Q: The target is an NB-ARC domain-containing protein from Anura, possibly a single domain: MRKFRDDVSRCTFGILYHTRNRGRINIVDVTNSLYDEEMNYMSQHLGKEKVIVVVDDLEDTSDVEKRRILESQPSIGTLARDIFLFSANDKKNL

The starting design is a 91-residue minibinder: MDREEILEFILKRLREFIKNPRLRRIAEAILEALISPKDKKSLELLLIVSGDMDPEDKKLVKIIQMLFEIAKALVEEEREREEGGEREEEE

Predicted starting complex, target first:
């Protein structure tokens, strides 16, 4: 955690990348969420406008799914500028 | 050029390489962050990844990292022009 905070102090923009291949979409706010401390620290020191969340390898990348994630994990919307959903198929033509 | 003109100019150049509309919006978010006033001395990306990834799984991460470096270089180029020029863009 100390190294992470030092890294944040040297950075302009923060990205949290999560792949569905490595587990549930449990970034903040929920049981066994992964990144509550990191997201809070990043947002506090960079400003939410300079923080995004990227979730990859999803089958559903619709606005409905994005809204469902933001409703279950509302700190994403509070702490980050936006969240972006990608599928494996999206990566075939970037 | 003012800030909005610089942003649009750089975005136009980046969009030539980006087809995906969500990736284009990520590039926009990065550029808006990079052109904002800030006290920090360096333009660096912090990337948090949800664990070890196979090489094939890293494609999107590598593209985003590359976009950040391109955006950084373009912003730094425009900053040098502004620091070197007087008020040319107003005339």
């Amino acid at each position: 955690m100390r190294k992470f905070r030092d890294d944040v102090s040297r950075c302009t923009f923060g990205i949290l990348y999560h792949t569905r291949n490595r587990g549930r979409i449990n970034i903040v706010d929920v049981t066994n969420s992964l990144y509550d401390e990191e997201m809070n620290y990043m947002s506090q020191h960079l400003g939410k406008e300079k923080v995004i969340v990227v979730v990859d390898d999803l089958e559903d990348t619709s606005d409905v799914e994005k809204r469902r994630i933001l409703e279950s994990q509302p700190s994403i919307g509070t702490l980050a500028r936006d969240i972006f959903l990608f599928s494996a198929n999206d990566k075939k033509n970037l | 050029m003012d800030r909005e003109e610089i942003l649009e100019f750089i975005l136009k150049r980046l969009r030539e390489f980006i087809k995906n509309p969500r990736l284009r919006r990520i590039a926009e978010a990065i550029l808006e962050a990079l052109i904002s006033p800030k006290d920090k001395k360096s333009l660096e990306l912090l990337l948090i990844v949800s664990g070890d990834m196979d090489p094939e799984d890293k494609k999107l991460v590598k593209i985003i990292q590359m976009l950040f470096e391109i955006a950084k270089a373009l912003v730094e180029e425009e900053r040098e022009r502004e620091e070197g020029g007087e008020r040319e863009e107003e005339e």

Where do they meet?

A: Every structure and outcome here is computed, not measured in an assay. The binder's strand, residues 44 to 50, pairs backbone to backbone with target Thr12 through Tyr17. Its second helix lies across target Phe13, Arg81, Phe84 and Phe86, and its third reaches target Tyr17, Lys91 and Leu94. Each variant is made from the best design so far, called the template.

Q: Binder Ala29, in the second helix, touches target Phe13 and Arg81. Binder Leu46, on the strand, nestles among target Phe4, Val8, Cys11 and Met42. Does p.Ala29Ile/p.Leu46Ile weaken or strengthen binding?

A: Neither; predicted binding is steady, and the template stays. Ile29 adds target Phe84, while Ile46 loses target Met42 but keeps its backbone hydrogen bonds. These hydrophobic replacements seem tolerated together.

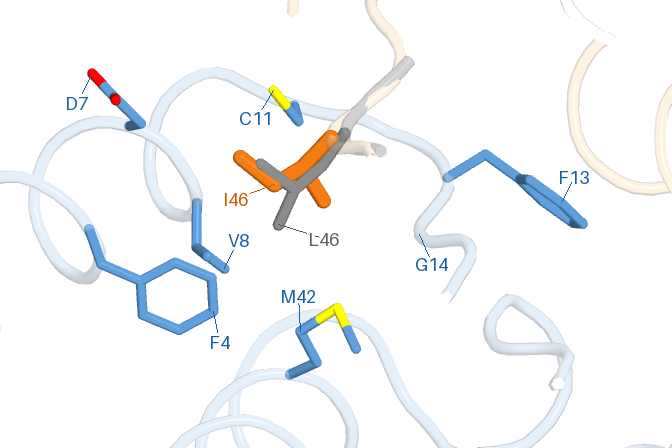
Binder p.Leu46Ile beside target Phe4, Val8, Cys11 and Met42, with the old side chain gray, the new one orange and target residues blue. Each close-up shows one of several predicted models, with close polar atoms joined by dashes; the text goes by what most predictions agree on, which may be fewer bonds.

Q: Binder Arg22, in the second helix, forms a salt bridge with target Asp90, touches Phe86, and hydrogen-bonds to Thr61 and the Leu85 backbone. The binder strand's Glu44 touches target Cys11 and pairs with Thr12 and Phe13. How should p.Arg22Ile/p.Glu44Lys rank against the template?

A: Above it in predicted binding, so both mutations carry forward. Ile22 rests against target Phe84, Phe86 and Asp90, and Lys44 adds a backbone hydrogen bond to target Thr12. Binder Asn20 now bonds to the backbone of target Asp90 and Asn93. A compact hydrophobe may suit that aromatic patch, though either mutation could be responsible.

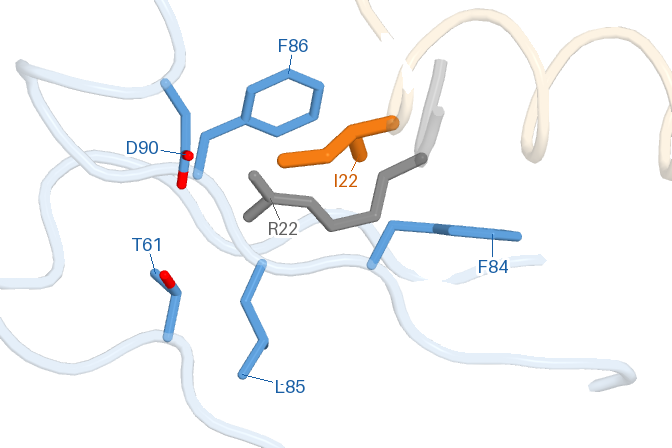
Binder p.Arg22Ile beside target Thr61, Phe84, Phe86 and Asp90.

Q: Binder Phe17, in the first helix, has no lasting target contact, while Leu46 pairs with the backbone of target Phe13 and Ile15. What verdict describes the effect of p.Phe17Glu/p.Leu46Pro on binding?

A: Decline, the prediction says. Pro46 only grazes the target, and strand pairing disappears at binder positions 44 and 46. Proline has no amide hydrogen to donate, which probably disrupts the shared sheet.

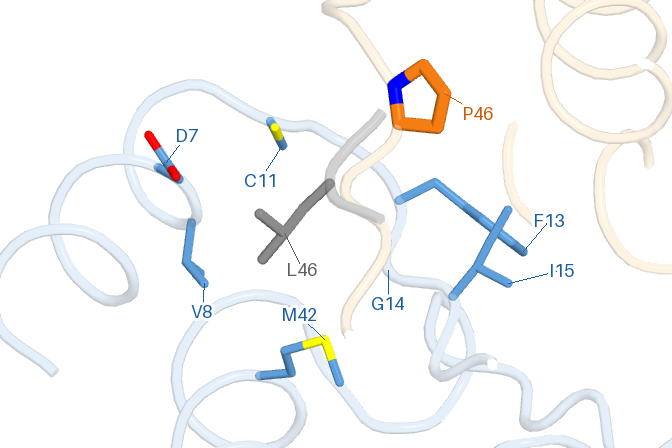
Binder p.Leu46Pro beside target Cys11, Phe13 and Ile15.

Q: Binder Ala29 now only brushes target Phe13, Ile52, Arg81 and Phe84, and Val61, in the binder's third helix, touches target Tyr17. With p.Ala29Glu/p.Val61Met as the only difference, would binding remain the same?

A: No, it is predicted to decrease. Met61 keeps the tyrosine contact. Glu29 forms a salt bridge with target Arg81 but also approaches Asp82, whose like charge may offset the attraction.

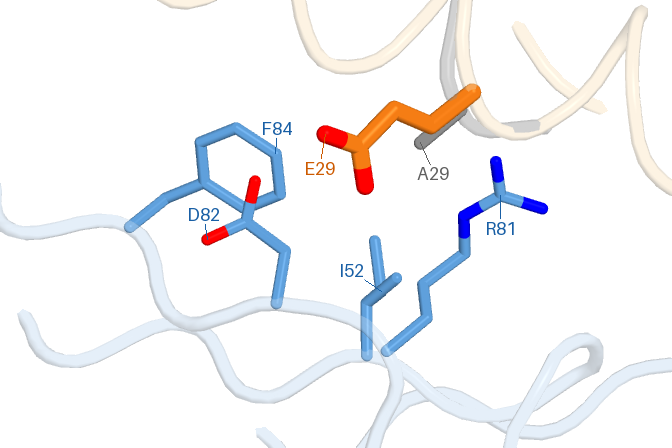
Binder p.Ala29Glu beside target Arg81, Asp82 and Phe84.

Q: Binder loop residue Ser42 skims target Thr12. In the binder's third helix, Asp57 hydrogen-bonds to target Asn21 and forms a salt bridge with Lys91, close to the target's Asp56 and Asp57. True or false: p.Ser42His/p.Asp57Ile makes a weaker binder.

A: True, it is predicted to be much weaker. The His42 backbone bonds to target Thr12, and Ile57 leans on target Tyr17 and Lys91. Losing the aspartate's polar partners may cost more than relieving its repulsion saves.

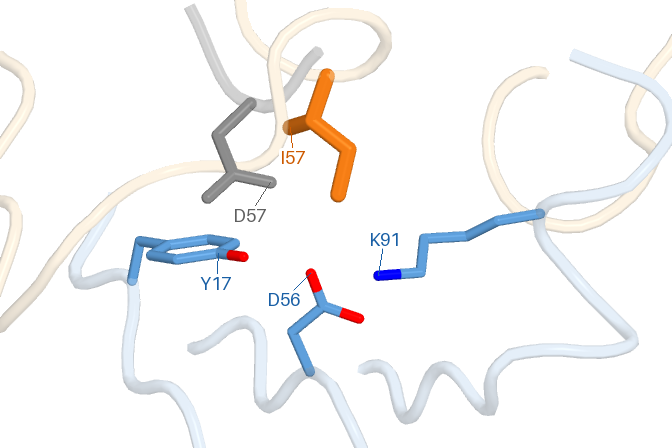
Binder p.Asp57Ile beside target Tyr17, Asp56 and Lys91, with the old binder overlaid on the new pose.

Q: Binder Ile30, in the second helix, touches target Phe13, and binder Leu46 occupies its hydrophobic pocket. Does p.Ile30Phe/p.Leu46Met make the binder stickier?

A: No, about equally sticky as modelled, so the template is unchanged. Phe30 reaches target Ile15 as well as Phe13, and Met46 trades target Met42 for Asp7 with its strand pairing intact. Both positions apparently accept some other nonpolar shapes.

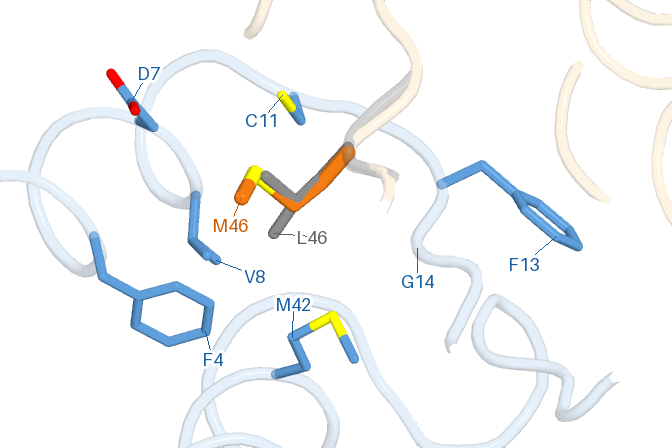
Binder p.Leu46Met beside target Phe4, Asp7, Val8 and Cys11.

Q: Binder Ala29 makes only glancing contacts, whereas Leu60, in the third helix, sits against target Phe86, Lys91 and Leu94. Does p.Ala29Gly/p.Leu60Arg weaken or strengthen binding?

A: It weakens predicted binding greatly. Arg60 gains a salt bridge with target Asp56 but leaves Leu94, and binder Asn20 loses its hydrogen bonds to the target. Gly29 just grazes target Arg81. A charge may fit poorly in the leucine's place, and glycine may loosen the second helix.

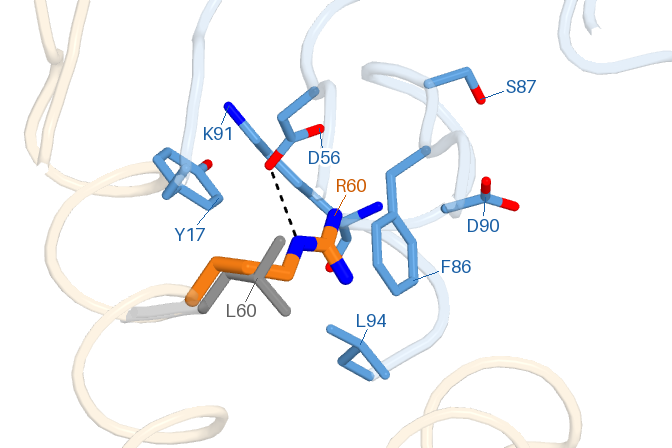
Binder p.Leu60Arg beside target Asp56, Phe86, Lys91 and Leu94.

Q: The binder strand's Leu47 touches target Ile15, and the third helix's Phe68 touches target Phe13. Where does p.Leu47Lys/p.Phe68Ile rank against the template?

A: Below it in predicted binding. Both new side chains scarcely reach target Ile15, and binder Lys44 loses its backbone pairing with target Phe13. The likely cost is thinner hydrophobic cover over the target's strand.

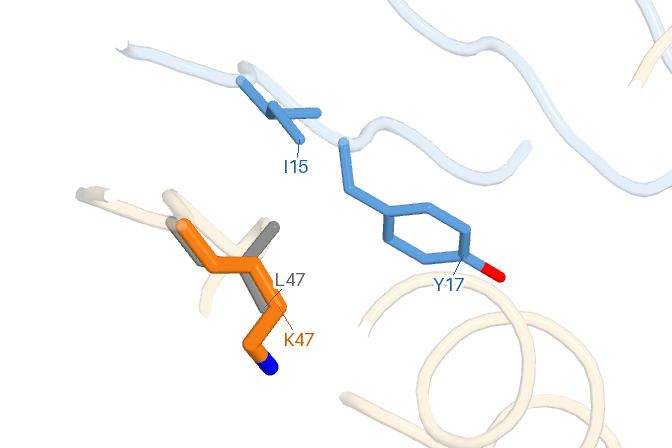
Binder p.Leu47Lys beside target Ile15 and Tyr17.

Q: Starting again from binder Leu47 on target Ile15 and binder Phe68 on target Phe13, what verdict sums up p.Leu47Glu/p.Phe68Met?

A: Decline, and a large one in the prediction. Glu47 makes no stable target contact, Met68 touches target Ile15 instead, and binder Leu45 loses target Phe13. A carboxylate is probably unwelcome beside this nonpolar surface, though removing the aromatic ring may also matter.

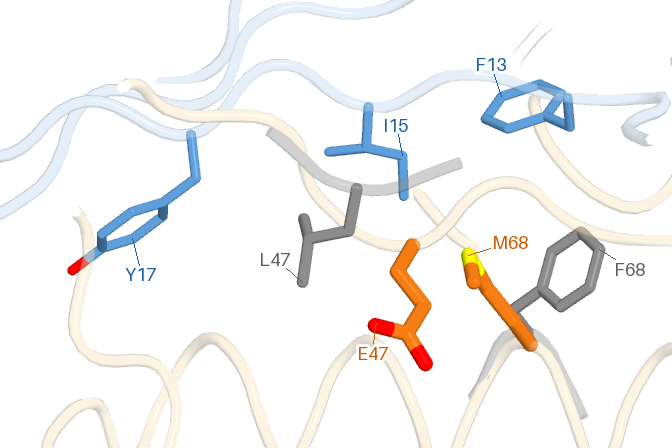
Binder p.Leu47Glu/p.Phe68Met beside target Phe13, Ile15 and Tyr17.

Q: Binder Ile26, in the second helix, rests on target Phe84 and Phe86. Binder loop residue Asp54 hydrogen-bonds to target Asn21, near target Asp57. If p.Ile26Lys/p.Asp54Trp were the only change, would binding hold steady?

A: No, it is expected to fall sharply. Lys26 leaves target Phe84, bonding to the Leu85 backbone and forming a salt bridge with Asp90, while binder Ile22 loses target Phe86 and Asp90. Trp54 lies against target Asn21. The new polar contacts seemingly cannot replace the helix's hydrophobic fit.

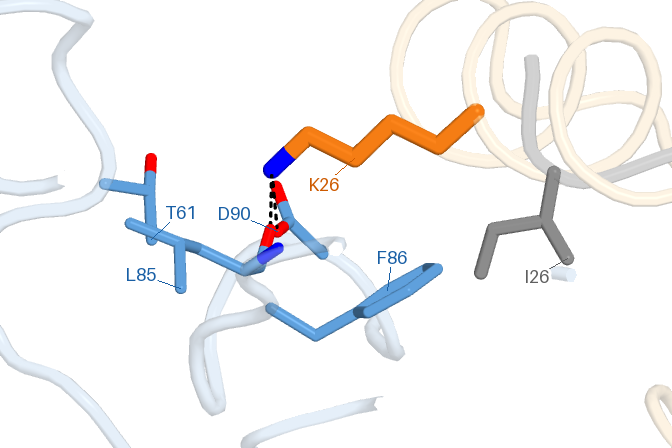
Binder p.Ile26Lys beside target Leu85, Phe86 and Asp90, with the old binder overlaid on the new pose.

Q: In the binder's second helix, Ile30 and Ala33 both touch target Phe13, and Ala33 also meets target Lys50. True or false: p.Ile30Tyr/p.Ala33Gly weakens binding.

A: True, predicted binding is far weaker. No reliable arrangement of the complex emerges, so contacts cannot explain the result.

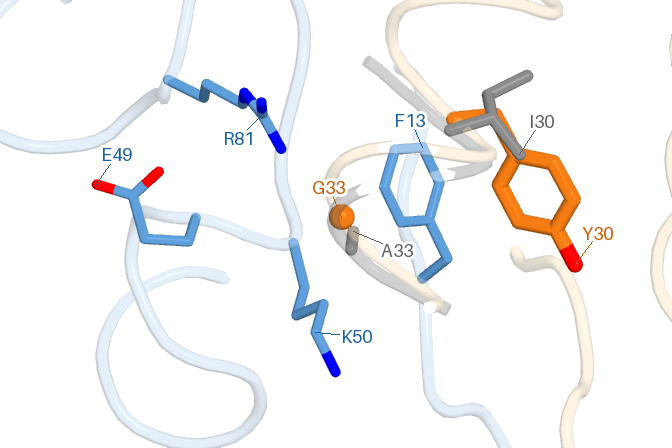
Binder p.Ile30Tyr/p.Ala33Gly with target Phe13, Glu49, Lys50 and Arg81.

Q: Binder Leu46 fills the pocket by target Phe4 and Val8. Along the same strand, Ser50 pairs with target Tyr17, hydrogen-bonds to His18 and touches Tyr35. Is p.Leu46Ser/p.Ser50Leu stickier?

A: No, it is modelled as less sticky. Ser46 keeps only target Cys11 and its pairing with Phe13. Leu50 meets target Leu16 and Glu38 but loses the serine's hydrogen bonds. An underfilled pocket and frayed strand pairing could both contribute.

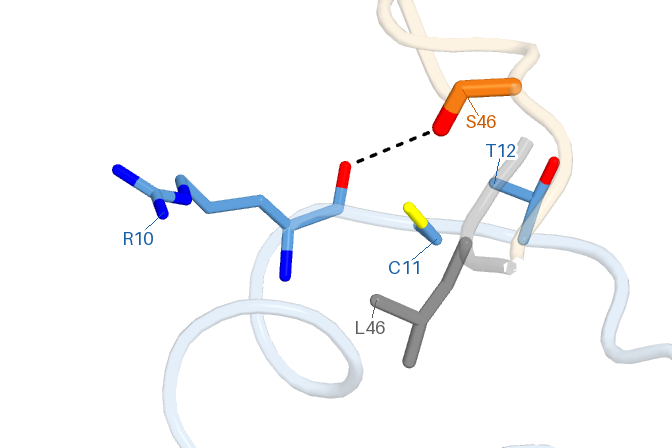
Binder p.Leu46Ser beside target Arg10, Cys11 and Thr12, with the old binder overlaid on the new pose.

Q: Binder loop residue Asn20 bonds to the backbone of target Asp90 and Asn93 and touches Leu94. Binder Glu32, in the second helix, forms a salt bridge with target Arg81. Does p.Asn20His/p.Glu32Asp weaken or strengthen binding?

A: It strengthens predicted binding, and this variant becomes the template. His20 keeps target Asp90 and Leu94 but not Asn93. Asp32 retains the salt bridge and also nestles against target Arg81. The shorter acid may fit more snugly, but these modest contact changes do not show which mutation helps.

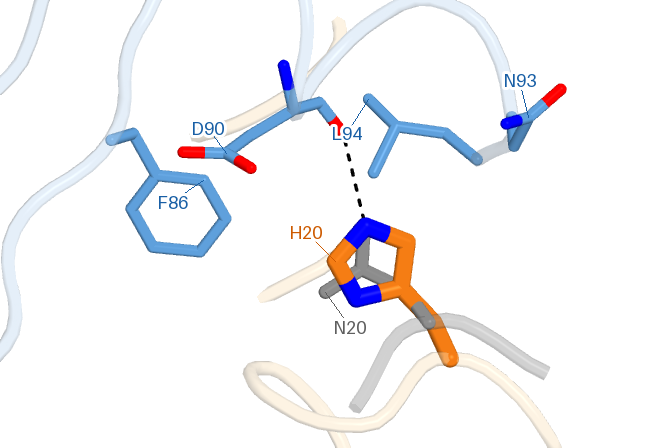
Binder p.Asn20His beside target Asp90, Asn93 and Leu94.

Q: Binder Ala33 sits against target Phe13 and Lys50, and binder Leu47 against target Ile15. How does p.Ala33Val/p.Leu47Ile rank against the new template?

A: Far below it in predicted binding. Both residues keep their partners, but binder Leu46 loses target Phe4, and contacts around target Asp90 rearrange. Side chains that branch next to the backbone may nudge the binder out of its fit.

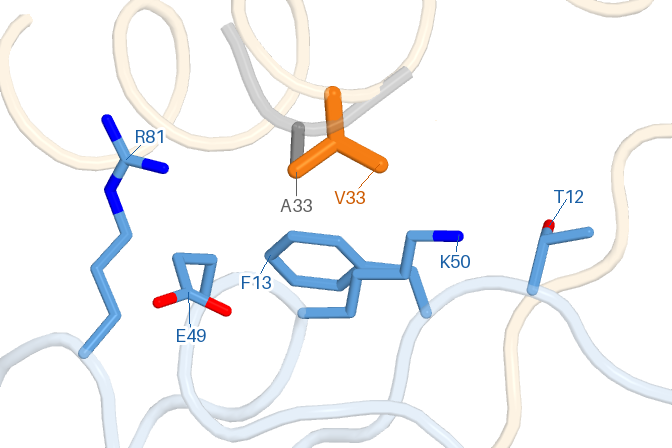
Binder p.Ala33Val beside target Phe13 and Lys50.

Q: Binder Leu47 touches target Ile15. Its neighbour Ile48 pairs with target Ile15 and Tyr17 and lies among Phe4, Leu16, Tyr35 and Met42. What does p.Leu47Ile/p.Ile48Val mean for binding?

A: Decline, as computed. Ile47 keeps its partner, but Val48 loses target Leu16 and Tyr35, and binder Leu46 again loses target Phe4. Valine may fill this hollow less fully.

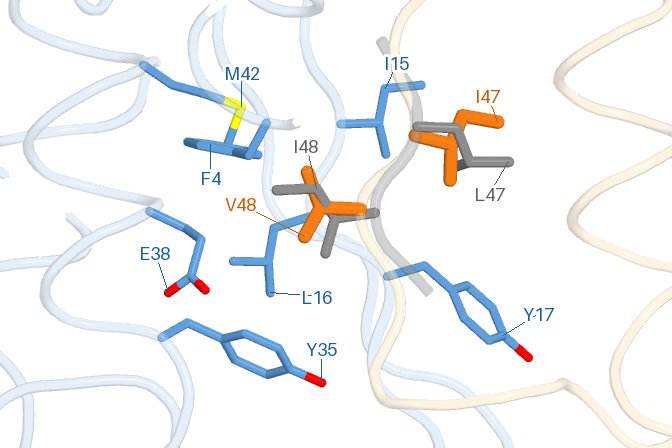
Binder p.Leu47Ile/p.Ile48Val beside target Phe4, Ile15, Leu16 and Tyr35.

Q: Binder Ala33 meets target Phe13 and Lys50, and binder Ile48 fills that same hollow. With only p.Ala33Val/p.Ile48Val changed, would binding stay the same?

A: No, it is predicted to drop steeply. Both positions keep their partners, here including target Leu16 and Tyr35, so their own contacts explain little, though binder Ser50 loses its pairing with target Tyr17. Both Val33 variants fare worse than p.Leu47Ile/p.Ile48Val, suggesting limited room at position 33, although no variant isolates that mutation.

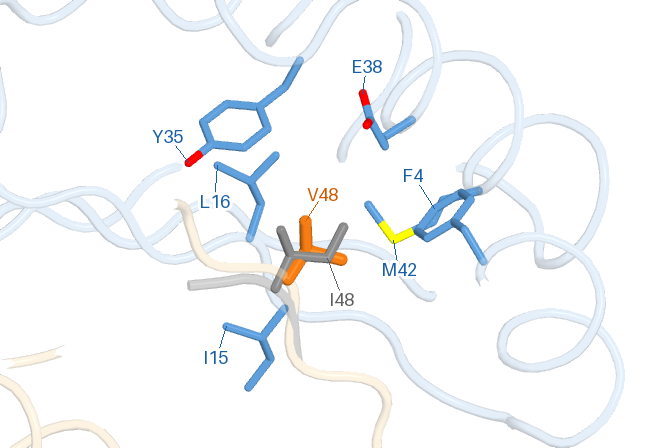
Binder p.Ile48Val beside target Phe4, Leu16, Tyr35 and Met42.

Q: Which design is best overall?

A: The one carrying p.Asn20His/p.Arg22Ile/p.Glu32Asp/p.Glu44Lys. Its predicted binding is far better than the starting design's, and its interface is modelled with confidence.

Its sequence is: MDREEILEFILKRLREFIKHPILRRIAEAILDALISPKDKKSLKLLLIVSGDMDPEDKKLVKIIQMLFEIAKALVEEEREREEGGEREEEE

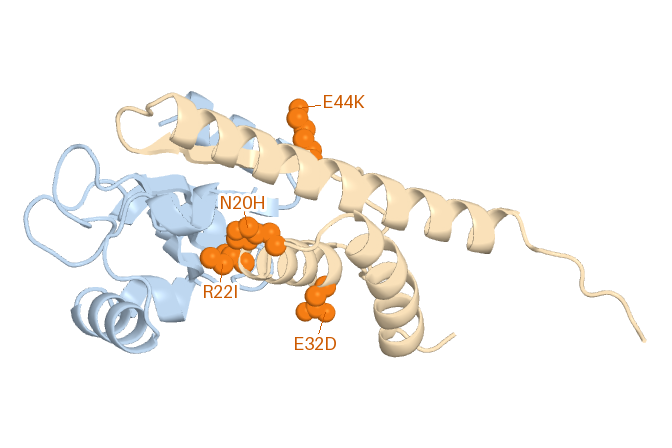
The whole final complex, with the target pale blue, the binder pale orange and side chains that differ from the start as orange spheres.

Q: What does this target want from a binder?

A: The predictions favor an unbroken binder strand from 44 to 50, paired with target Thr12 through Tyr17. Binder position 46 suits a sizeable hydrophobe, with leucine, isoleucine and methionine all apparently acceptable, while Leu47, Ile48 and Ser50 are best retained.

They also favor nonpolar cover for the target's phenylalanines: binder Ile22, Ile26 and Leu60 around target Phe84 and Phe86, and binder Ile30, Phe68 and a small Ala33 on target Phe13. Polar contacts surround this core, with binder His20 at target Asp90, binder Asp32 at target Arg81, binder Asp57 at target Lys91, and the backbone of binder Lys44 at target Thr12.

They disfavor proline or serine at binder position 46, charges at 26, 47 and 60, glutamate at 29, glycine at 29 or 33, and valine at 33. Because the mutations come in pairs, each preference is an inference, but variants that trade hydrophobic packing for a new salt bridge consistently lose predicted binding.